Minibinder design against a BclA C-terminal domain-containing protein

The target was a BclA C-terminal domain-containing protein from Bacillales, possibly a single domain of a longer chain. The binder was a 67-residue minibinder.

Target sequence: MFKPAYGYVTLVGSNPIGVKSGANIKFNRNGPLKHIGFTPPSDTLIIPESGDYKIEFILLIDGPASSSVYGLILNNSLVPGQLTNYGIQRLVDGASLMLTGQAIIHIPKHSTLQLRNIGSTTDVLLPILNGHKVNAASLTIEKLS

Starting binder sequence: DYDDYDDDDSEYAKFDPEKAKRALELVLDEFDDGKISKEELKRFVPYFMRLMERMKRESEEAERRQQ

Predicted structure:
């Protein structure tokens, strides 16, 4: 019997947010959650049910000219056997760029999931752009099977 | 390492220079740890000062739009 599972988590605020190399994105708000564990603020989603999941993530990244790379972390490591790393390259200091990623991955029961800065430098996430509050980061997850 | 995280999630939250400076502190820590070069730090600081001015303006505009 198929049980639906889904989640939507975001990072909002009014200040730029630093994310060190090796640090996870810490989400501070959620939308609907079903059979996905999350208590804000947290950097971790709990996935009780095994299955194939669609995951999408979006970050609004600023900084000096540099590159940024983020990846999905499943049970404390990069997803085995599947590349889920995504990147951007900023050529001009202070250009706000959107890093997006997506994957369909198998998740074992009782797993943890994080989104991690696997690049080499600290990134700056922005929760405001052009005078509007925006999501500095977001992630959605949906069980497909 | 501790989580140096902005826990401001209120719809009434405002730009706070002390909280905003946390991102600079992270980069200074990386320099002290030898993870970034002196040239990278020298590039980050002027960028960050401009970002602080931009964020102040953008936050004030966002507040006006909420009224």
């Amino acid at each position: 019997m198929f049980k639906p599972a889904y989640g939507y988590v975001t990072l909002v605020g009014s200040n730029p947010i630093g994310v060190k190399s090796g640090a996870n994105i810490k989400f501070n708000r959620n939308g609907p959650l079903k059979h996905i564990g999350f208590t804000p603020p947290s950097d971790t989603l709990i996935i009780p049910e095994s299955g194939d999941y669609k995951i999408e993530f979006i970050l609004l990244i600023d900084g000096p000219a540099s590159s940024s790379v983020y990846g999905l972390i499943l049970n404390n490591s990069l997803v085995p056997g599947q590349l889920t790393n995504y990147g951007i390259q900023r050529l001009v200091d202070g250009a706000s760029l959107m890093l997006t990623g997506q994957a369909i991955i198998h998740i074992p029961k009782h797993s943890t999931l994080q989104l991690r800065n696997i690049g080499s430098t600290t990134d700056v996430l922005l929760p405001i752009l052009n005078g509007h509050k925006v999501n500095a980061a977001s992630l959605t997850i949906e069980k497909l099977s | 390492d501790y989580d140096d995280y902005d826990d401001d999630d209120s719809e009434y939250a405002k730009f706070d220079p002390e909280k905003a400076k946390r991102a600079l502190e992270l980069v200074l820590d990386e320099f002290d740890d030898g993870k970034i070069s002196k040239e990278e730090l020298k590039r980050f600081v002027p960028y960050f000062m401009r970002l602080m001015e931009r964020m102040k303006r953008e936050s004030e505009e966002a507040e006006r739009r909420q009224q």

The site was made of loops and short stretches of strand. In the starting design, the binder's first helix lay against target P16, G18, K20 and T122. Its second helix ran past target D62, P64, D93, V124, L126 and I128, and its acidic N-terminal loop reached target K26 and N28.

All structures and outcomes here were computed predictions, and none was measured in a laboratory. In each round, a script changed the binder and the result was compared with the parent sequence, the best design up to that point.

Round 1. D6A with E58R ranked lower. Binder D6, in the N-terminal loop, had only grazed target N28, while E58 in the second helix had touched target N130 and hydrogen-bonded to its backbone. The variant could not be placed reliably. Losing that bond may have mattered, but the two changes were not separated.

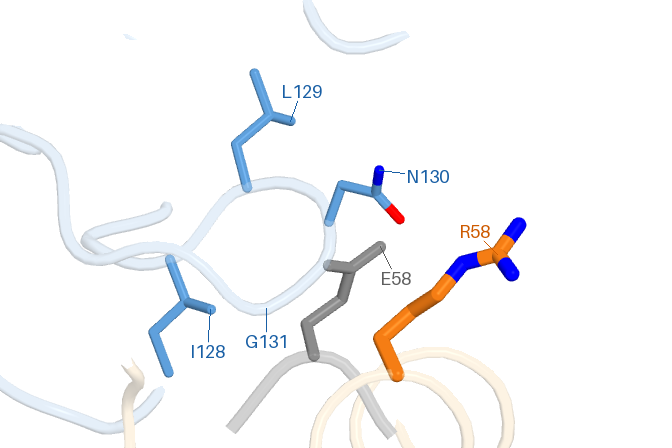
E58R beside target I128, L129, N130 and G131, with the old side chain in gray, the new one in orange and target residues in blue. In every panel, a dashed line is a polar contact in that particular model; the discussion ignores those that don't recur across predictions.

Round 2. D7Y left the ranking about level. The loop aspartate had no consistent partner, whereas the tyrosine rested against target V12 and R29. Binder Y2 also reached target P41, and binder F48 reached target P16. These added contacts brought no clear benefit, and the parent sequence stayed.

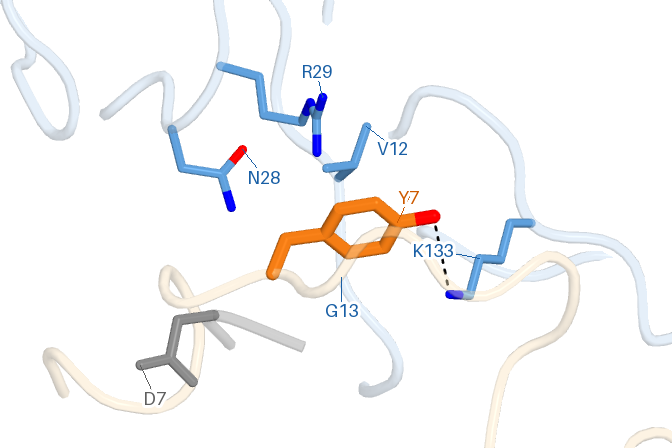
D7Y near target V12, N28 and R29, with the old binder superposed on the new pose.

Round 3. With E11Q and L51E, predicted affinity was far lower. Binder E11 had merely brushed target K133, but L51 in the second helix had sat against target P16 and L126. No dependable pose emerged. A carboxylate is costly to bury against nonpolar side chains, making L51E the likelier cause, though it was not tested alone.

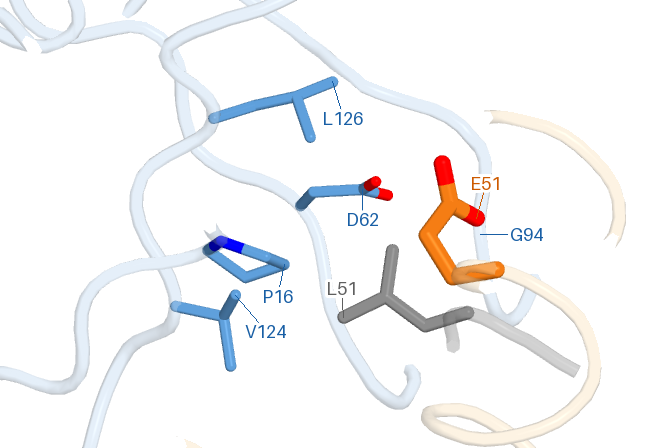
L51E with target P16, V124 and L126.

Round 4. Y47W with E53M ranked about the same as the parent sequence and was not kept. In the second helix, the tryptophan retained the tyrosine's hydrogen bond to target D62 and its packing on target D62, G63 and P64. It gained target V124 but gave up target G94 and the bond to the G63 backbone. Position 53 had no regular partner either way, and binder R50 lost its salt bridge to target D93. Gains and losses may have cancelled.

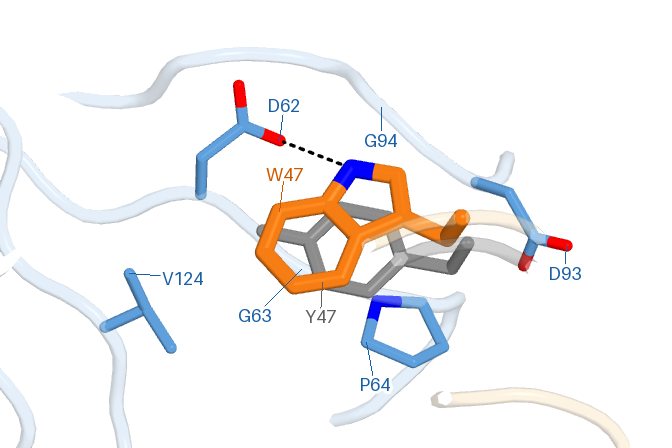
Y47W among target D62, G63, P64, G94 and V124.

Round 5. A13L and K14Y together lowered predicted affinity. Both binder loop residues had lightly touched target S14, and A13 had also grazed target K133. The variant's position on the target was uncertain. The larger side chains may have fitted poorly, but such faint starting contacts explained little.

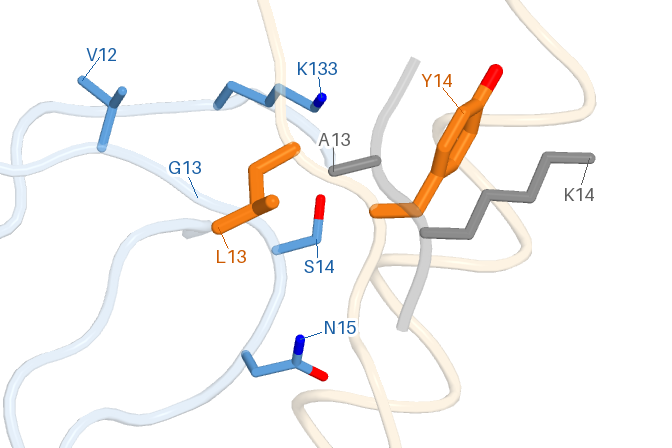
A13L and K14Y near target S14, N15 and K133, with the variant superposed on the earlier design's pose.

Round 6. The pair V27T and A62T ranked lower. Binder V27, in the first helix, had packed against target T122; the threonine lost this and only skimmed target G18. Binder position 62 stayed at the fringe, near target G131. Binder D16 also lost its backbone bond to target N15, and binder L26 left target K20. A more polar side chain at 27 may have loosened the first helix.

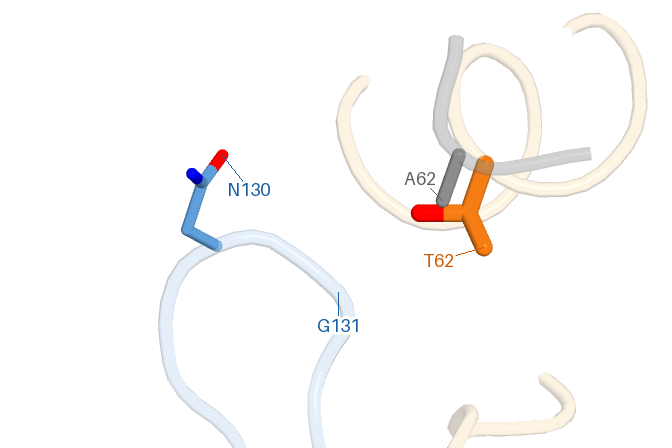
A62T near target N130 and G131, with the old binder superposed on the new pose.

Round 7. For Y47R with R54A, predicted affinity was lower. The new arginine formed a salt bridge with target D62 and a hydrogen bond to the target G94 backbone, taking over the bonds binder R54 had made. However, the ring's packing on target G63 and P64 was gone, the binder shifted, and its L51 came off target P16. Charge pairing apparently could not replace both the ring and the original arginine.

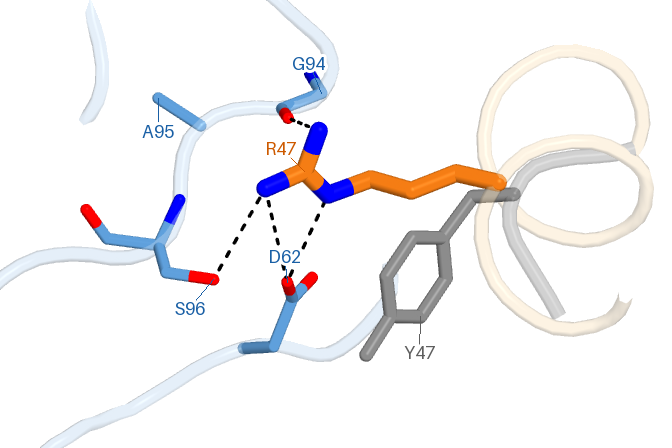
Y47R with target D62, G94, A95 and S96, the old binder superposed on the new pose.

Round 8. I36Y, in the loop between the helices, ranked lower. The isoleucine had no stable target contact, and the tyrosine only brushed target T121 and T122. Meanwhile binder F44 lost target V124, and binder R50 lost its salt bridge to target D93. The larger ring may have disturbed the seating of the second helix.

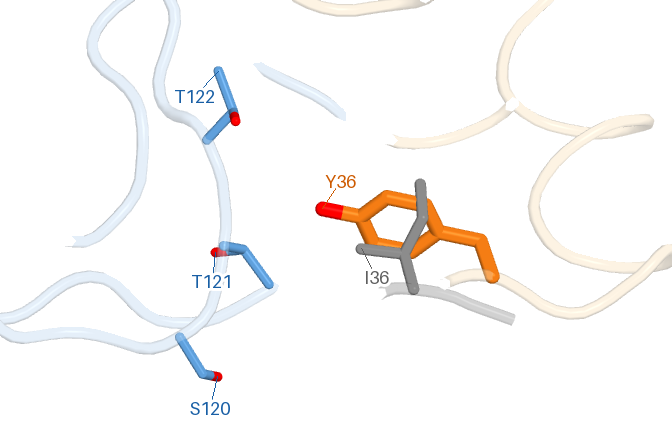
I36Y beside target S120, T121 and T122.

Round 9. A13P with E30D ranked higher and became the parent sequence. Where the alanine had made glancing contacts, the proline lay against target I128, G131 and K133. In the first helix, the shorter aspartate kept the hydrogen bond to target T122, added one to its backbone and packed against it. Binder D8 gained bonds to target S14 and R29, and binder A23 met target P16, although the bridge from binder R50 to target D93 was lost. A stiffer loop and a closer fit at T122 were both plausible contributors.

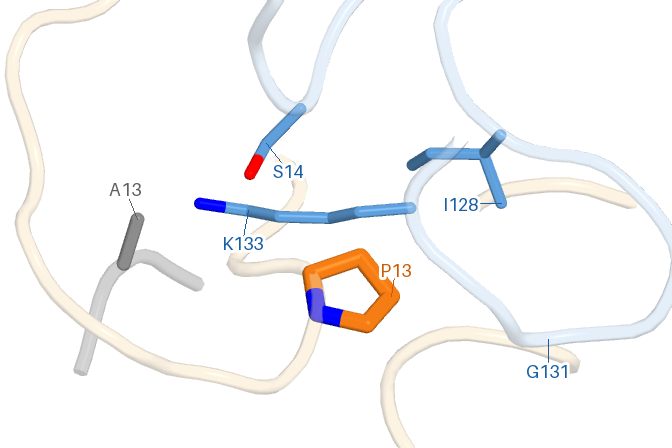
A13P with target S14, I128, G131 and K133, the old binder superposed on the new pose.

Round 10. L26D with K35Q gave far lower predicted affinity. Binder L26 had covered target G18 and K20, and K35 had grazed target S120 and T121. Neither replacement held a contact, so the aspartate did not pair with the nearby lysine. Binder D30 also lost its hydrogen bonds to target T122, suggesting that the leucine had helped hold this end of the first helix in place.

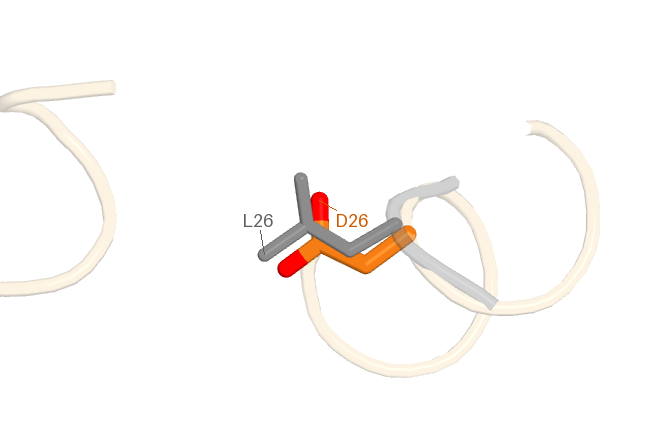
L26D, with the old binder superposed on the new pose and no target residue near enough to be drawn.

Round 11. Y12F and A23K ranked far lower as a pair. Binder Y12 had been marginal, near target S14 and K133, whereas A23 in the first helix had sat directly on target P16. The prediction gave no trustworthy pose. A long, charged lysine probably suited that close nonpolar contact badly, although the lost tyrosine hydroxyl could not be ruled out.

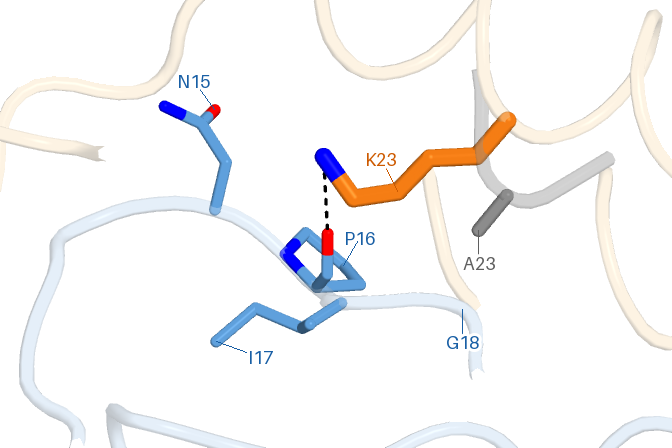
A23K against target N15, P16, I17 and G18.

Round 12. After K35E and R43N, predicted affinity was far lower. Binder R43, in the second helix, had lain against target D93 and formed a salt bridge with it. The shorter, neutral asparagine held no contact, and neither did the glutamate at 35. Binder R50 picked up a bridge to target D93, apparently without making up the loss, and binder A23 left target P16. Either change could have contributed.

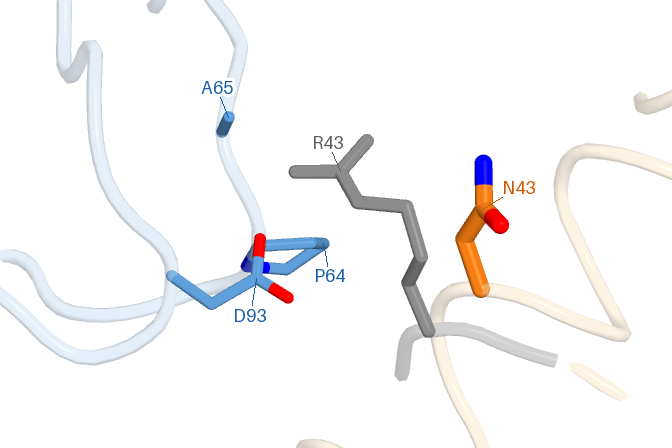
R43N near target P64, A65 and D93.

Round 13. D6R with D9P made little difference to the ranking and was not carried forward. Binder D6 had touched target G13 and hydrogen-bonded to target S14 and N15; the arginine only grazed target R29. The proline at 9 gained a backbone bond to target K133, and binder Y5 and D8 rearranged their contacts. The N-terminal loop seemed able to trade one set of partners for another.

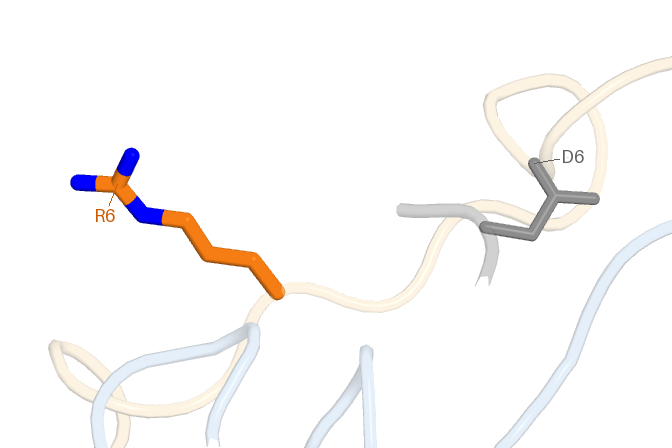
D6R, with the old binder superposed on the new pose and no target residue within drawing range.

Round 14. Y47W, this time alone, ranked higher and was carried forward. The tryptophan gave up the tyrosine's hydrogen bonds to target D62 and G63, but kept its packing across target D62, G63, P64 and G94 and extended it to target V124. Broader ring coverage seemed to be worth more than those bonds. The same change had been neutral in round 4, alongside E53M and on an earlier parent sequence, so its benefit appeared to depend on context.

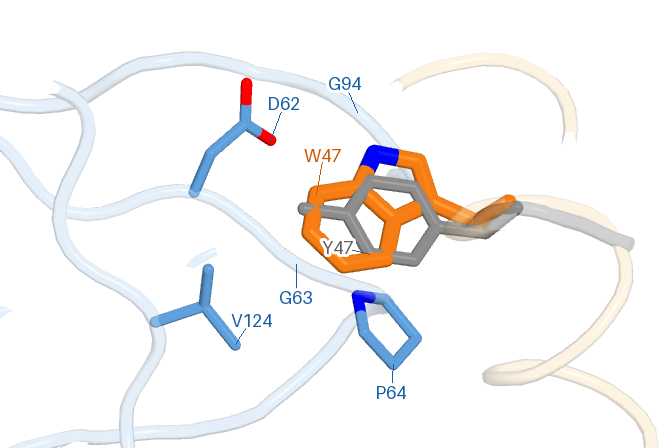
Y47W with target D62, G63, P64, G94 and V124.

Round 15. Combining F48L and L51F made predicted affinity far lower. Binder F48 had touched target P16, and the leucine did not. The phenylalanine at 51 still met target P16 and L126, but binder F44 lost target V124 and binder W47 lost target G94. Moving the ring one helical turn probably upset the fit, so nonpolar character alone seemed insufficient here.

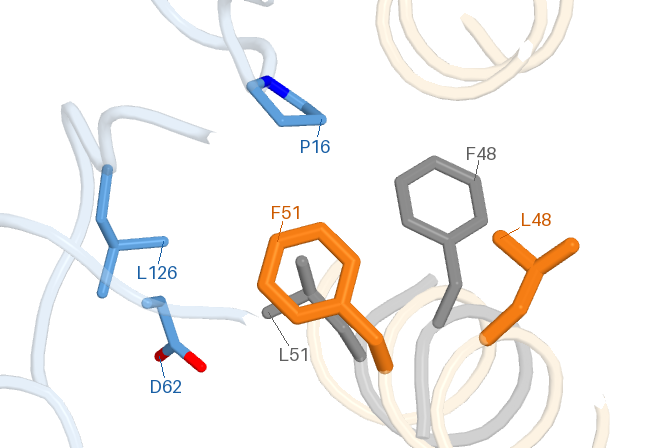
L51F and F48L near target P16, D62 and L126.

Round 16. A23N ranked far lower. The asparagine still touched target P16 and added hydrogen bonds to the backbone of target P16 and G18. Elsewhere, binder D8 and S10 lost their bonds to target K133, and binder P13 left target I128. The new bonds probably did not repay the cost of burying a polar amide and rearranging the loop.

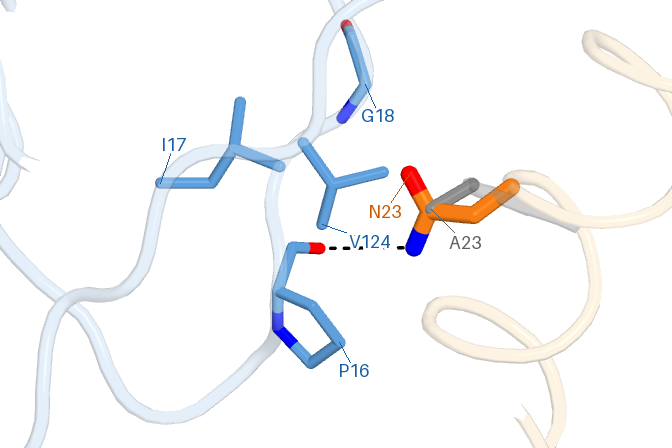
A23N against target P16, I17, G18 and V124.

Round 17. With D4N and D8S, the design ranked lower. Binder position 4 made only faint contacts before and after. Binder D8 had held target K133 through a salt bridge and a backbone hydrogen bond, and the serine kept neither. The pose moved, with binder S10 and P13 losing target K133 and I128 respectively. The lost charge pair was the likelier cause, though it was not isolated.

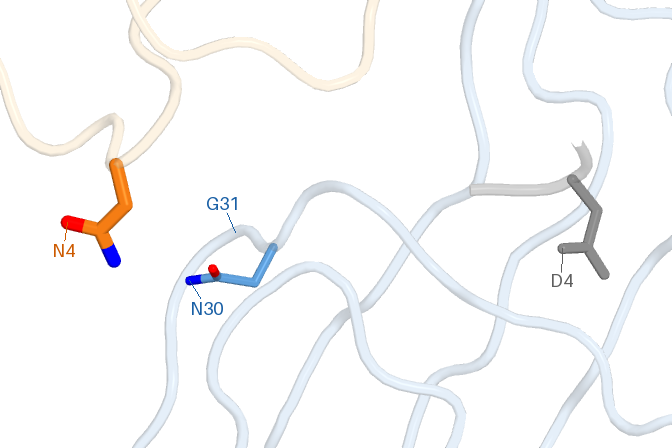
D4N near target N30 and G31, with the old binder superposed on the new pose.

Round 18. Predicted affinity for A23S with A62T was far lower. The serine hydrogen-bonded to the backbone of target P16 and G18 but lost the alanine's packing on P16, while the threonine only skimmed target G131 and K133. The binder shifted, and its D8 and S10 lost their bonds to target K133. The resemblance to round 16 suggested that even a small polar group suited position 23 poorly, although A62T may have shared the blame.

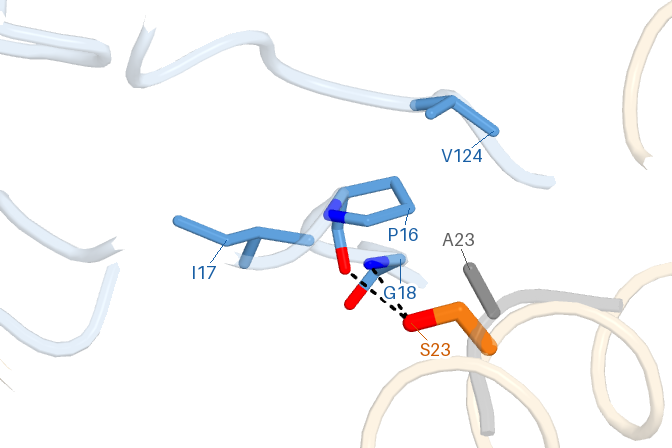
A23S against target P16, I17, G18 and V124.

Round 19. A23P with M55L ranked higher and replaced the parent sequence. The proline widened the alanine's contact with target P16 to take in target I17, G18 and V124. In the second helix, the leucine kept the methionine's packing on target P16 and I128 but dropped target N15. Binder D6 and D8 gained hydrogen bonds to target N15 and S14 respectively. A compact nonpolar ring plausibly filled the space where polar residues had fared badly, but its effect was not separated from that of M55L.

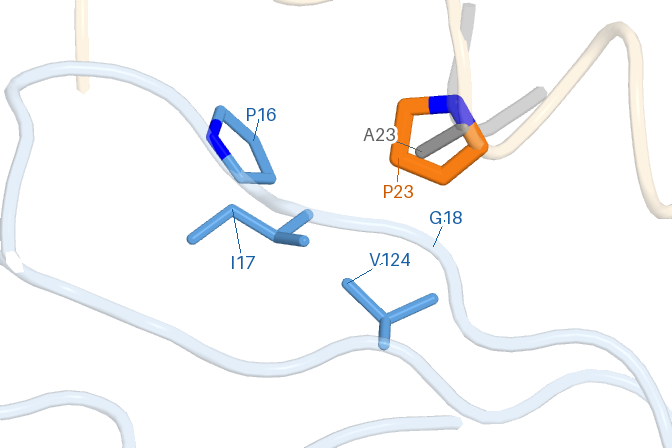
A23P against target P16, I17, G18 and V124.

The round 19 design was the best overall, carrying A13P, A23P, E30D, Y47W and M55L. It ranked far higher than the starting design, and its interface was predicted with confidence.

Final binder sequence: DYDDYDDDDSEYPKFDPEKAKRPLELVLDDFDDGKISKEELKRFVPWFMRLMERLKRESEEAERRQQ

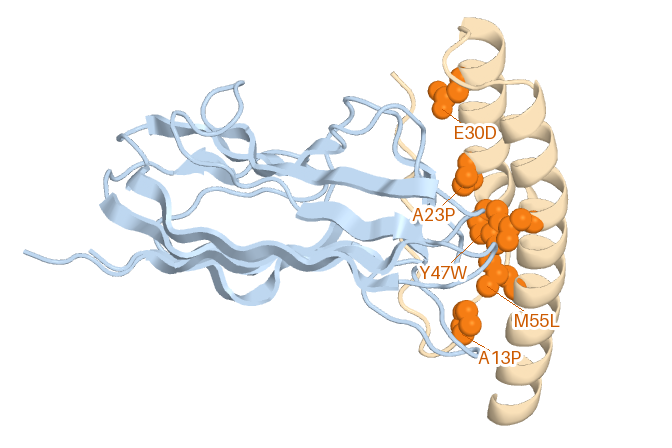
The whole final complex, with the target in pale blue, the binder in pale orange and the side chains that differ from the start as orange spheres.

The predictions favored a closely fitted nonpolar center over target P16, V124, L126 and I128. On the binder, that meant a compact nonpolar residue at 23, with proline in the best design, and leucines at 51 and 55. Binder F44 and a broad aromatic at 47, preferably tryptophan in the later background, covered target P64 and V124. Binder L26 and V27 seated the first helix against target G18, K20 and T122, while binder P13 held the loop against target I128 and G131.

Around that center, the predictions favored short acidic side chains at binder 30, facing target T122 and K20, and at binder 8, facing target K133, together with an arginine at binder 43 for target D93. Much of this evidence came from paired changes, so individual credit remained uncertain.

The clearest thing to avoid was a polar or charged side chain at binder 23, even one that added hydrogen bonds. Designs also ranked lower with an acid at binder 26 or 51, with the residues at 48 and 51 exchanged, or with tyrosine at 36. Extra contacts from the N-terminal loop did not by themselves ensure a higher predicted affinity.